A protein surface that mixes hydrophobic side chains with charged and polar groups poses a double problem. A binder gains by burying the hydrophobic parts, but pays for each polar group that it strips of water and leaves without a partner. Here the surface belonged to a cadherin domain of human Protocadherin Fat 4, and the binder was a helical miniprotein of 94 residues.

Target sequence: SQVAYSFVVFENVALGYHVGSVSASTMDLNSNISYLITTGDQKGMFAINQVTGQLTTANVIDREEQSFYQLKVVASGGTVTGDTMVNITVKDLNDNSPHF

Starting binder: SSKVFNRIKNKILKGKSLKERYKIVDKFVKDLEKAGEKAEDDLKDTARGIQNFMGSNKAVFTKMAIEAAENGDWDDALTILRKMLKQLVQFLMQ

The predicted pose of the binder on its target:
């Protein structure tokens, strides 16, 4: 686990594109950990798998609309919770253009 | 017992793709946003329905959504509910 995560995603990636993963741990290793994005994504552009912590796109990302996201992810392991920040930078397709 | 939750779950199941199912969720949440805080019971019913259907490890998130709604933090409550519903979509697709 980390205090913060940083990921990059290109705009216009296919819906369901894997952006990255977060991982939480707890001293109670018998607890099932569940994940949720709680802040930073009011338009619902991302989804997080409740079991695996895999972060995917849930809408088509438009860099002109928003080029940076700072998400708060809460992990719940029964009676205890933790949170982390997930920073996502959106890059446009011009960053993939050939350079001379 | 959970009329609102069963309605949205059944609508989601009729979607033919991930994209369509997410759009169904977004429309449902936009309808709640348009109704405003008078739709508080619908939000709570939906959050509790998700918890009952997906399992008890959702209890913290259900409490967060309900408390936000009861505190008048309607935008926060809707954000949490949207996220829970998109996780329901993923659960229903595997």

All structures, and every judgment of whether binding rose, fell or held, were computed rather than measured. Each mutation was made in the running best binder and compared with it.

## Mutant 1: M84Q

The predicted effect of M84Q was stronger binding. The starting binder had no reliable placement on the target, whereas this mutant settled with Gln84, in helix 5, against target Leu36. Glutamine is about as long as methionine but has a polar tip, which may have suited a partly exposed position. This mutant became the running best.

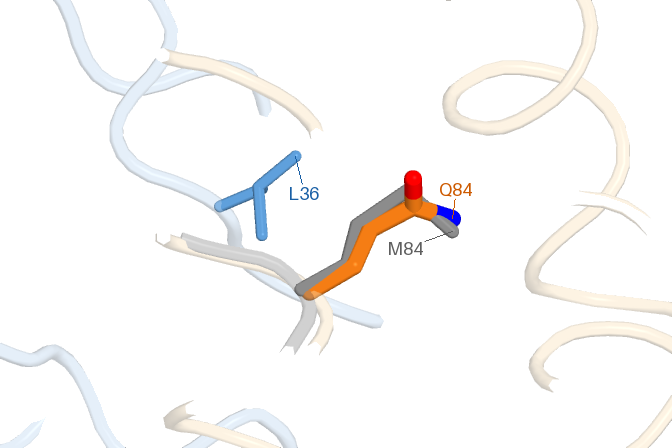
M84Q is shown beside target Leu36, with the old side chain gray, the new one orange and the target residue blue. Dashes in these pictures mark polar contacts in a single prediction; the text follows the consensus of the predictions, so the two can differ.

## Mutant 2: Q87A

With Q87A, modelled binding dropped. Binder Gln87 had hydrogen-bonded to the backbone of target Tyr35 and Ile48 while resting against Leu36 and Gln50. Alanine has neither the reach nor the amide for this, which probably explained why the binder no longer docked convincingly.

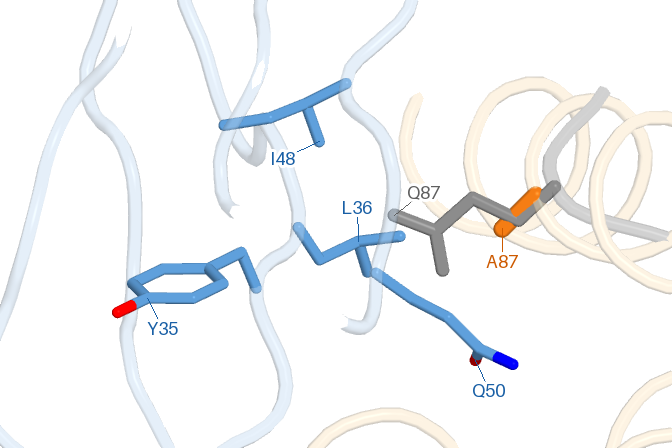
Q87A is shown with target Tyr35, Leu36, Ile48 and Gln50.

## Mutant 3: M64Y

M64Y was expected to weaken the complex greatly. Binder Met64, in helix 4, had lain against target Val74, and with tyrosine the placement became uncertain. A rigid ring may not have fitted where a flexible chain could.

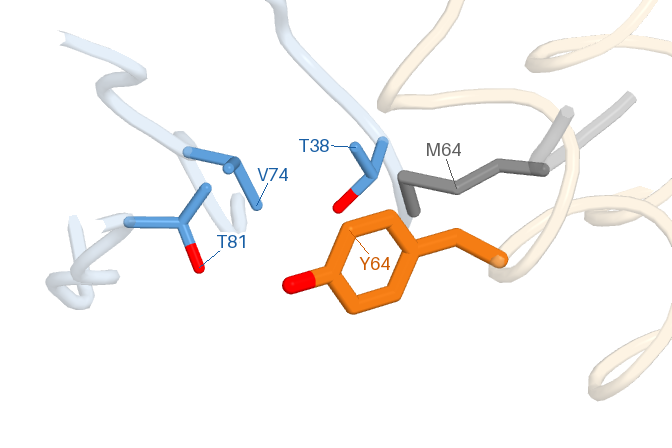
M64Y is shown with target Thr38, Val74 and Thr81.

## Mutant 4: K58L

K58L made predicted binding neither clearly stronger nor weaker, and was not kept. Leucine preserved the contact of binder Lys58 with target Gln50 but gave up its hydrogen bond, suggesting that this bond contributed little. Elsewhere, binder Lys83 exchanged a hydrogen bond to the backbone of target Phe46 for one to that of Asp41.

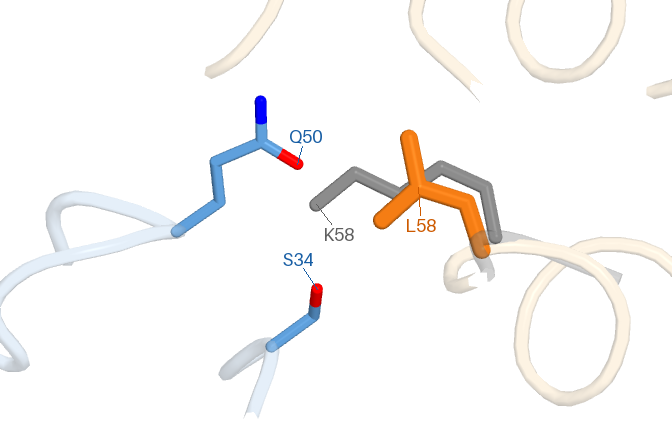
K58L is shown with target Ser34 and Gln50.

## Mutant 5: R82N

When R82N was tried, computed binding fell. Binder Arg82 had donated a hydrogen bond to the backbone of target Gln42, in a loop. Asparagine was probably too short to span that gap, and the mutant had no dependable pose.

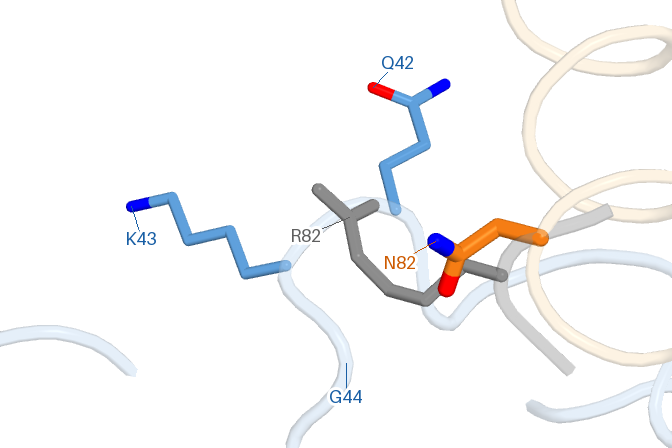
R82N is shown with target Gln42, Lys43 and Gly44.

## Mutant 6: F61V

F61V was expected to leave the complex far weaker. The ring of binder Phe61 had covered a patch of target strands formed by Ser34, Tyr35, Leu36, Val74 and Ser76. With valine, no clear binding mode emerged, suggesting that this position needed breadth as well as hydrophobicity.

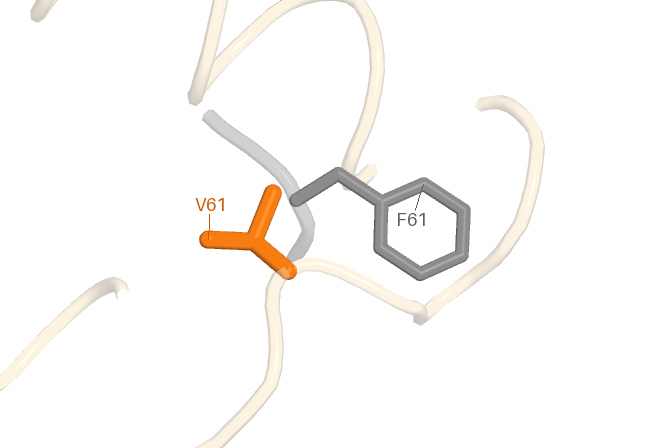
F61V is shown with the old binder laid onto the new pose, where no target residue is near enough to draw.

## Mutant 7: K83Q

The predicted effect of K83Q was much stronger binding. Binder Lys83 had lain against target Leu36 and Ile37, with a salt bridge to Asp41 and a hydrogen bond to the Phe46 backbone. Glutamine kept the hydrophobic contacts and the backbone bond, and replaced the salt bridge with a hydrogen bond to Asp41. Binder Ile80 also gained contact with target Thr38, and binder Lys86 with target Gly44.

A salt bridge does not always repay the cost of removing a charge from water, so a neutral amide may have been cheaper to bury here. K83Q joined M84Q in the running best.

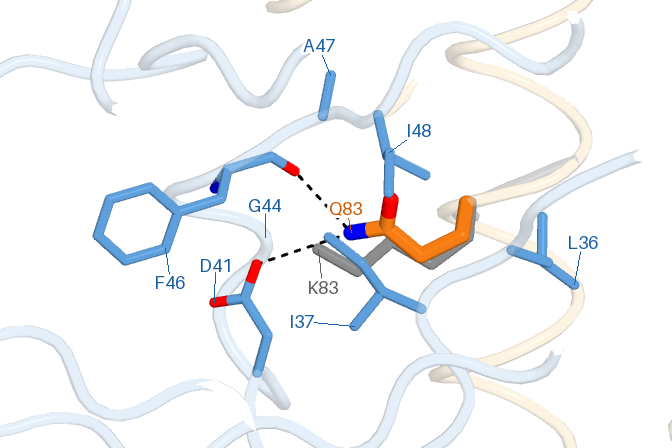
K83Q is shown with target residues including Leu36, Ile37, Asp41 and Phe46.

## Mutant 8: Q83R

With Q83R, modelled binding dropped sharply. Binder Gln83 had been bonded to target Asp41 and Phe46, but the arginine mutant could not be placed reliably. Restoring a positive charge, on a group bulkier than lysine's, apparently cost more than the nearby aspartate could return.

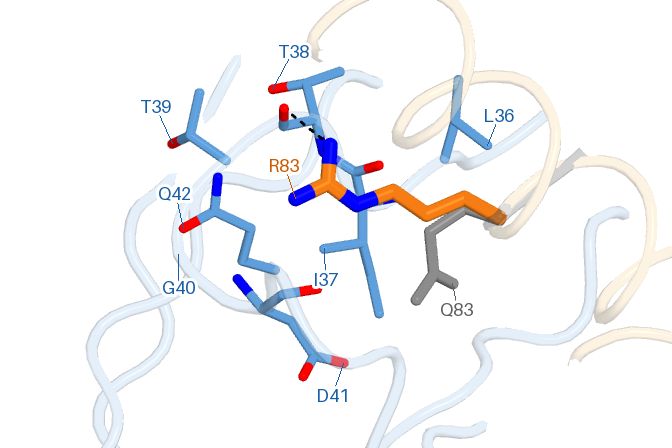
Q83R is shown with the target stretch from Leu36 to Gln42.

## Mutant 9: Q83N

Q83N was expected to leave the complex about as stable as before. Asparagine still touched target Leu36 and Ile37, but hydrogen-bonded to the Ile37 backbone in place of Asp41 and Phe46. A shorter neutral amide thus seemed able to compensate by finding another partner. The running best retained glutamine.

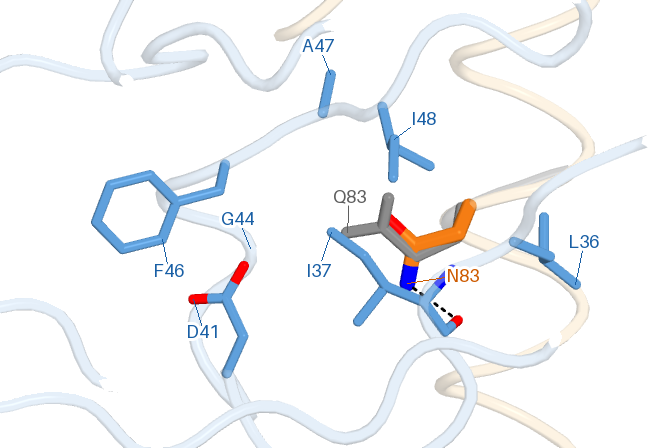
Q83N is shown with target residues including Leu36, Ile37, Asp41 and Phe46.

## Mutant 10: L18N

The computed effect of L18N was much weaker binding. Binder Leu18, in helix 2, had only grazed target Gly16, and asparagine made no lasting contact, so the direct contacts explained little. However, binder Lys19 and Tyr22 both lost contact with target Leu15, and Tyr22 also left target Ala58. Asparagine, polar and a poor helix former, may have unsettled this part of the helix.

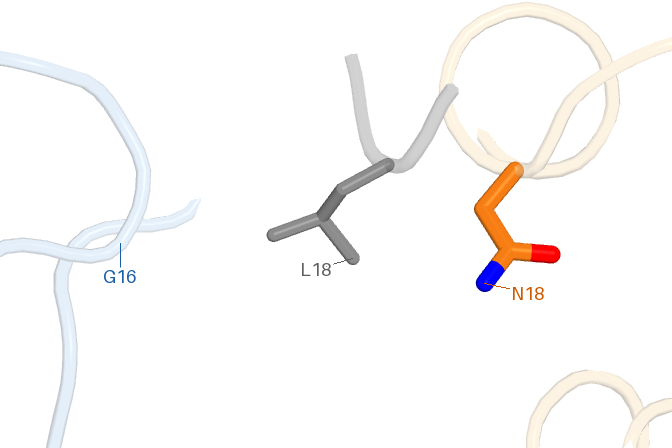
L18N is shown with target Gly16.

## Mutant 11: Y22R

When Y22R was tried, predicted binding fell steeply. Binder Tyr22 had rested on target Leu15 and Ala58, whereas arginine found no stable partner, and binder Lys19 again lost target Leu15. This nonpolar patch probably suited an aromatic ring better than a charged group.

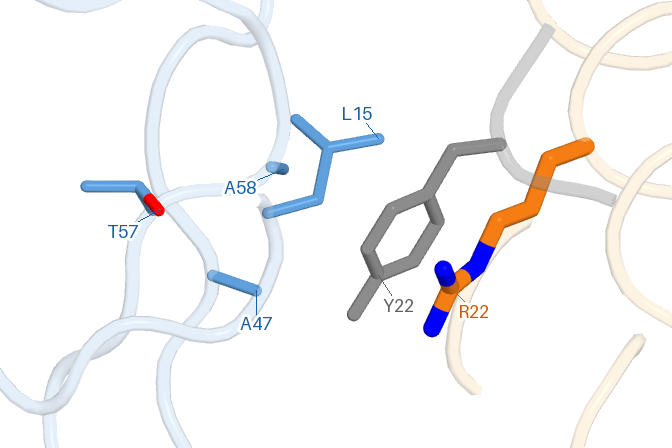
Y22R is shown with target Leu15, Ala47, Thr57 and Ala58.

## Mutant 12: D75K

D75K was expected to make little difference to the complex, and was not carried forward. Aspartate and lysine alike only brushed target Gln42. Tolerance of a charge reversal suggested that this binder position mostly faced water.

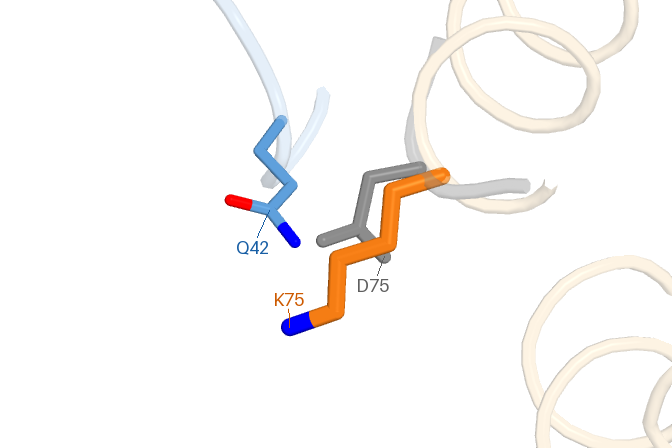
D75K is shown with target Gln42.

## Mutant 13: Q83V

Q83V made predicted binding far weaker. Valine maintained contact with target Leu36 and Ile37 but lost the hydrogen bonds to Asp41 and Phe46, and binder Gln84 slipped off target Leu36. Hydrophobic contact alone appeared insufficient, perhaps because it left polar target groups covered but unpaired.

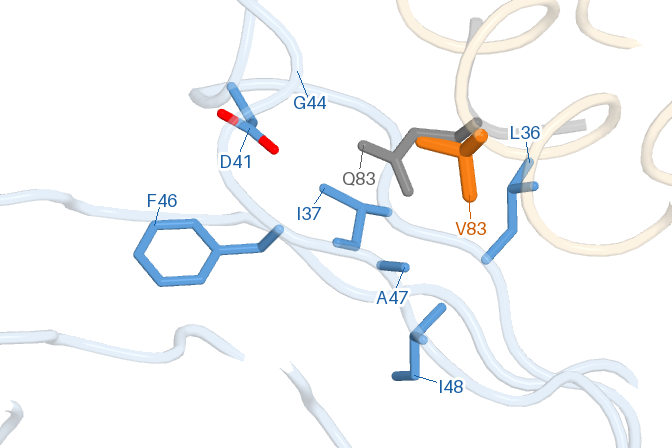
Q83V is shown with target residues including Leu36, Ile37, Asp41 and Phe46.

## Mutant 14: N57P

With N57P, modelled binding held roughly steady. Binder Asn57 had only skimmed target Ser34, and proline made similarly faint contact with Ser34 and Gln50. Proline is often tolerated near the start of a helix, which may have applied here in helix 4. The running best kept asparagine.

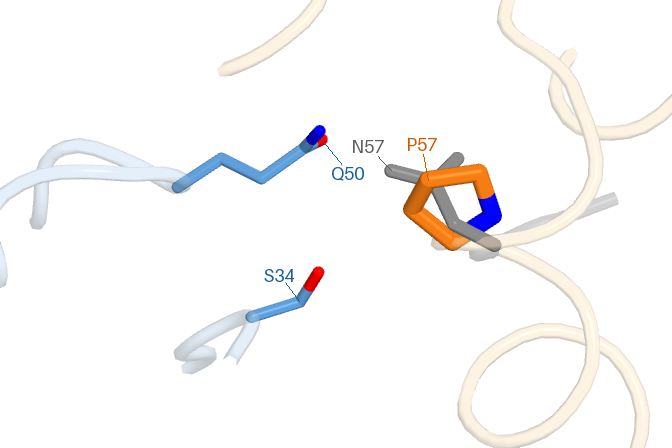
N57P is shown with target Ser34 and Gln50.

## Mutant 15: T79E

T79E was expected to strengthen the complex slightly. Binder Thr79 had hardly reached target Thr38, Thr39, Asp41 and Gln42. The longer glutamate lay against Thr39, Asp41 and Gln42 and hydrogen-bonded to the backbone of Gly40, Asp41 and Gln42.

Backbone NH groups in a loop can cradle a carboxylate, although desolvation and the like charge of target Asp41 may have limited the gain. T79E was added to the running best.

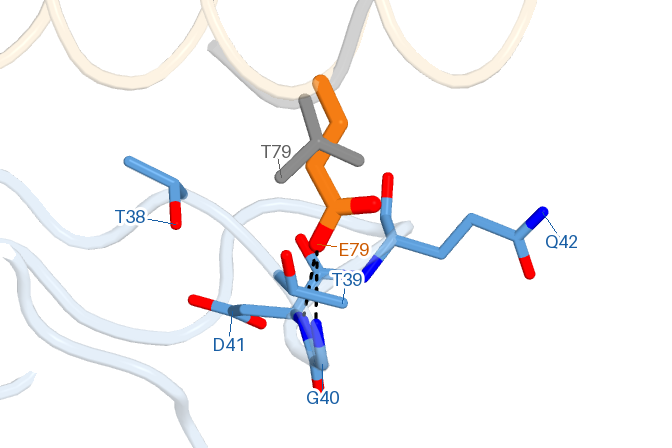
T79E is shown with the target stretch from Thr38 to Gln42.

## Mutant 16: N57L

The predicted effect of N57L was much weaker binding. In the new running best, binder Asn57 touched target Asn32 and hydrogen-bonded to its backbone, while the leucine mutant had no trustworthy pose. Losing that bond may have mattered, but proline had been tolerated before T79E, when the bond was absent. Leucine's hydrophobic bulk was therefore another possible cause.

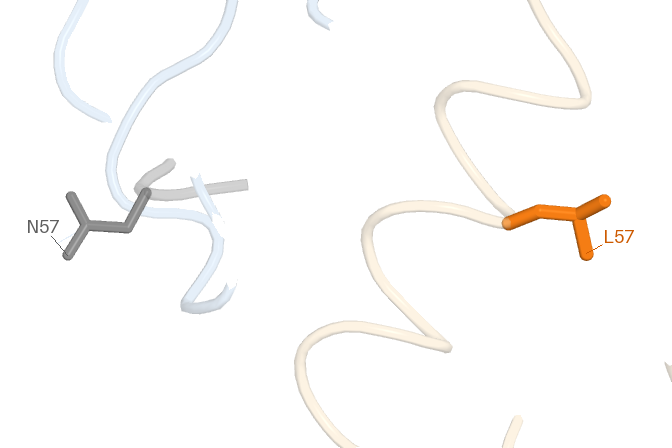
N57L is shown with the old binder laid onto the new pose, where no target residue is near enough to draw.

## Mutant 17: Q83L

When Q83L was tried, computed binding dropped heavily. Leucine could not reproduce the hydrogen bonds from binder Gln83 to target Asp41 and Phe46, and the binder lost its defined placement. As with valine, the result pointed to a need for a polar tip.

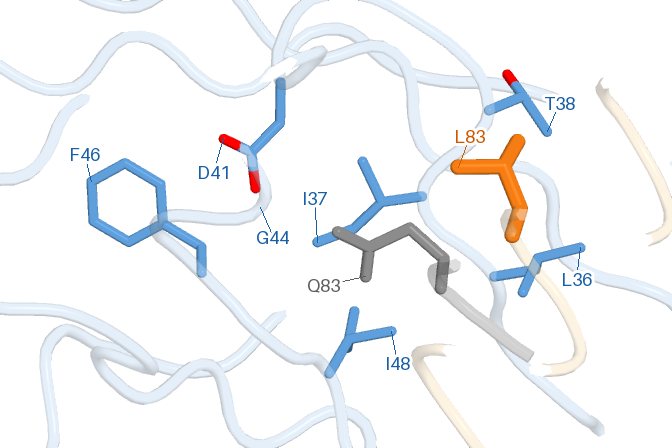
Q83L is shown with target residues including Leu36, Ile37, Asp41 and Phe46.

## What the predictions favored

The best design overall carried M84Q+K83Q+T79E. It had a confidently modelled interface and was predicted to bind far better than the start.

Final binder: SSKVFNRIKNKILKGKSLKERYKIVDKFVKDLEKAGEKAEDDLKDTARGIQNFMGSNKAVFTKMAIEAAENGDWDDALEILRQQLKQLVQFLMQ

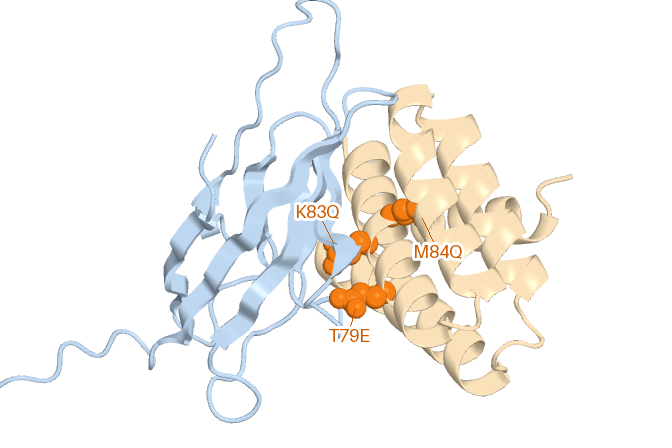
The final complex is shown with the target pale blue, the binder pale orange and the side chains that differ from the start as orange spheres.

The predictions favored a polar helix 5 that paired with the target's backbone. Binder position 83 did best with a neutral amide, glutamine or asparagine, beside target Leu36 and Ile37, and far worse with the positive or purely hydrophobic side chains tried. Binder Gln87 bonded to the backbone of the target strands, while binder Arg82 and, with a slight benefit, Glu79 bonded to the loop around target Gln42. At binder position 84, glutamine was preferred to methionine.

Around these bonds, the predictions favored well-fitted nonpolar contacts: a broad ring at binder position 61 over the strands, flexible methionine at 64 against target Val74, and binder Leu18 and Tyr22 beside target Leu15. Binder positions 58 and 75 tolerated the changes tried. The changes to avoid were shortening binder residues 61, 82 or 87, placing tyrosine at 64 or leucine at 57, and replacing the helix 2 contacts at 18 and 22 with strongly polar or charged side chains.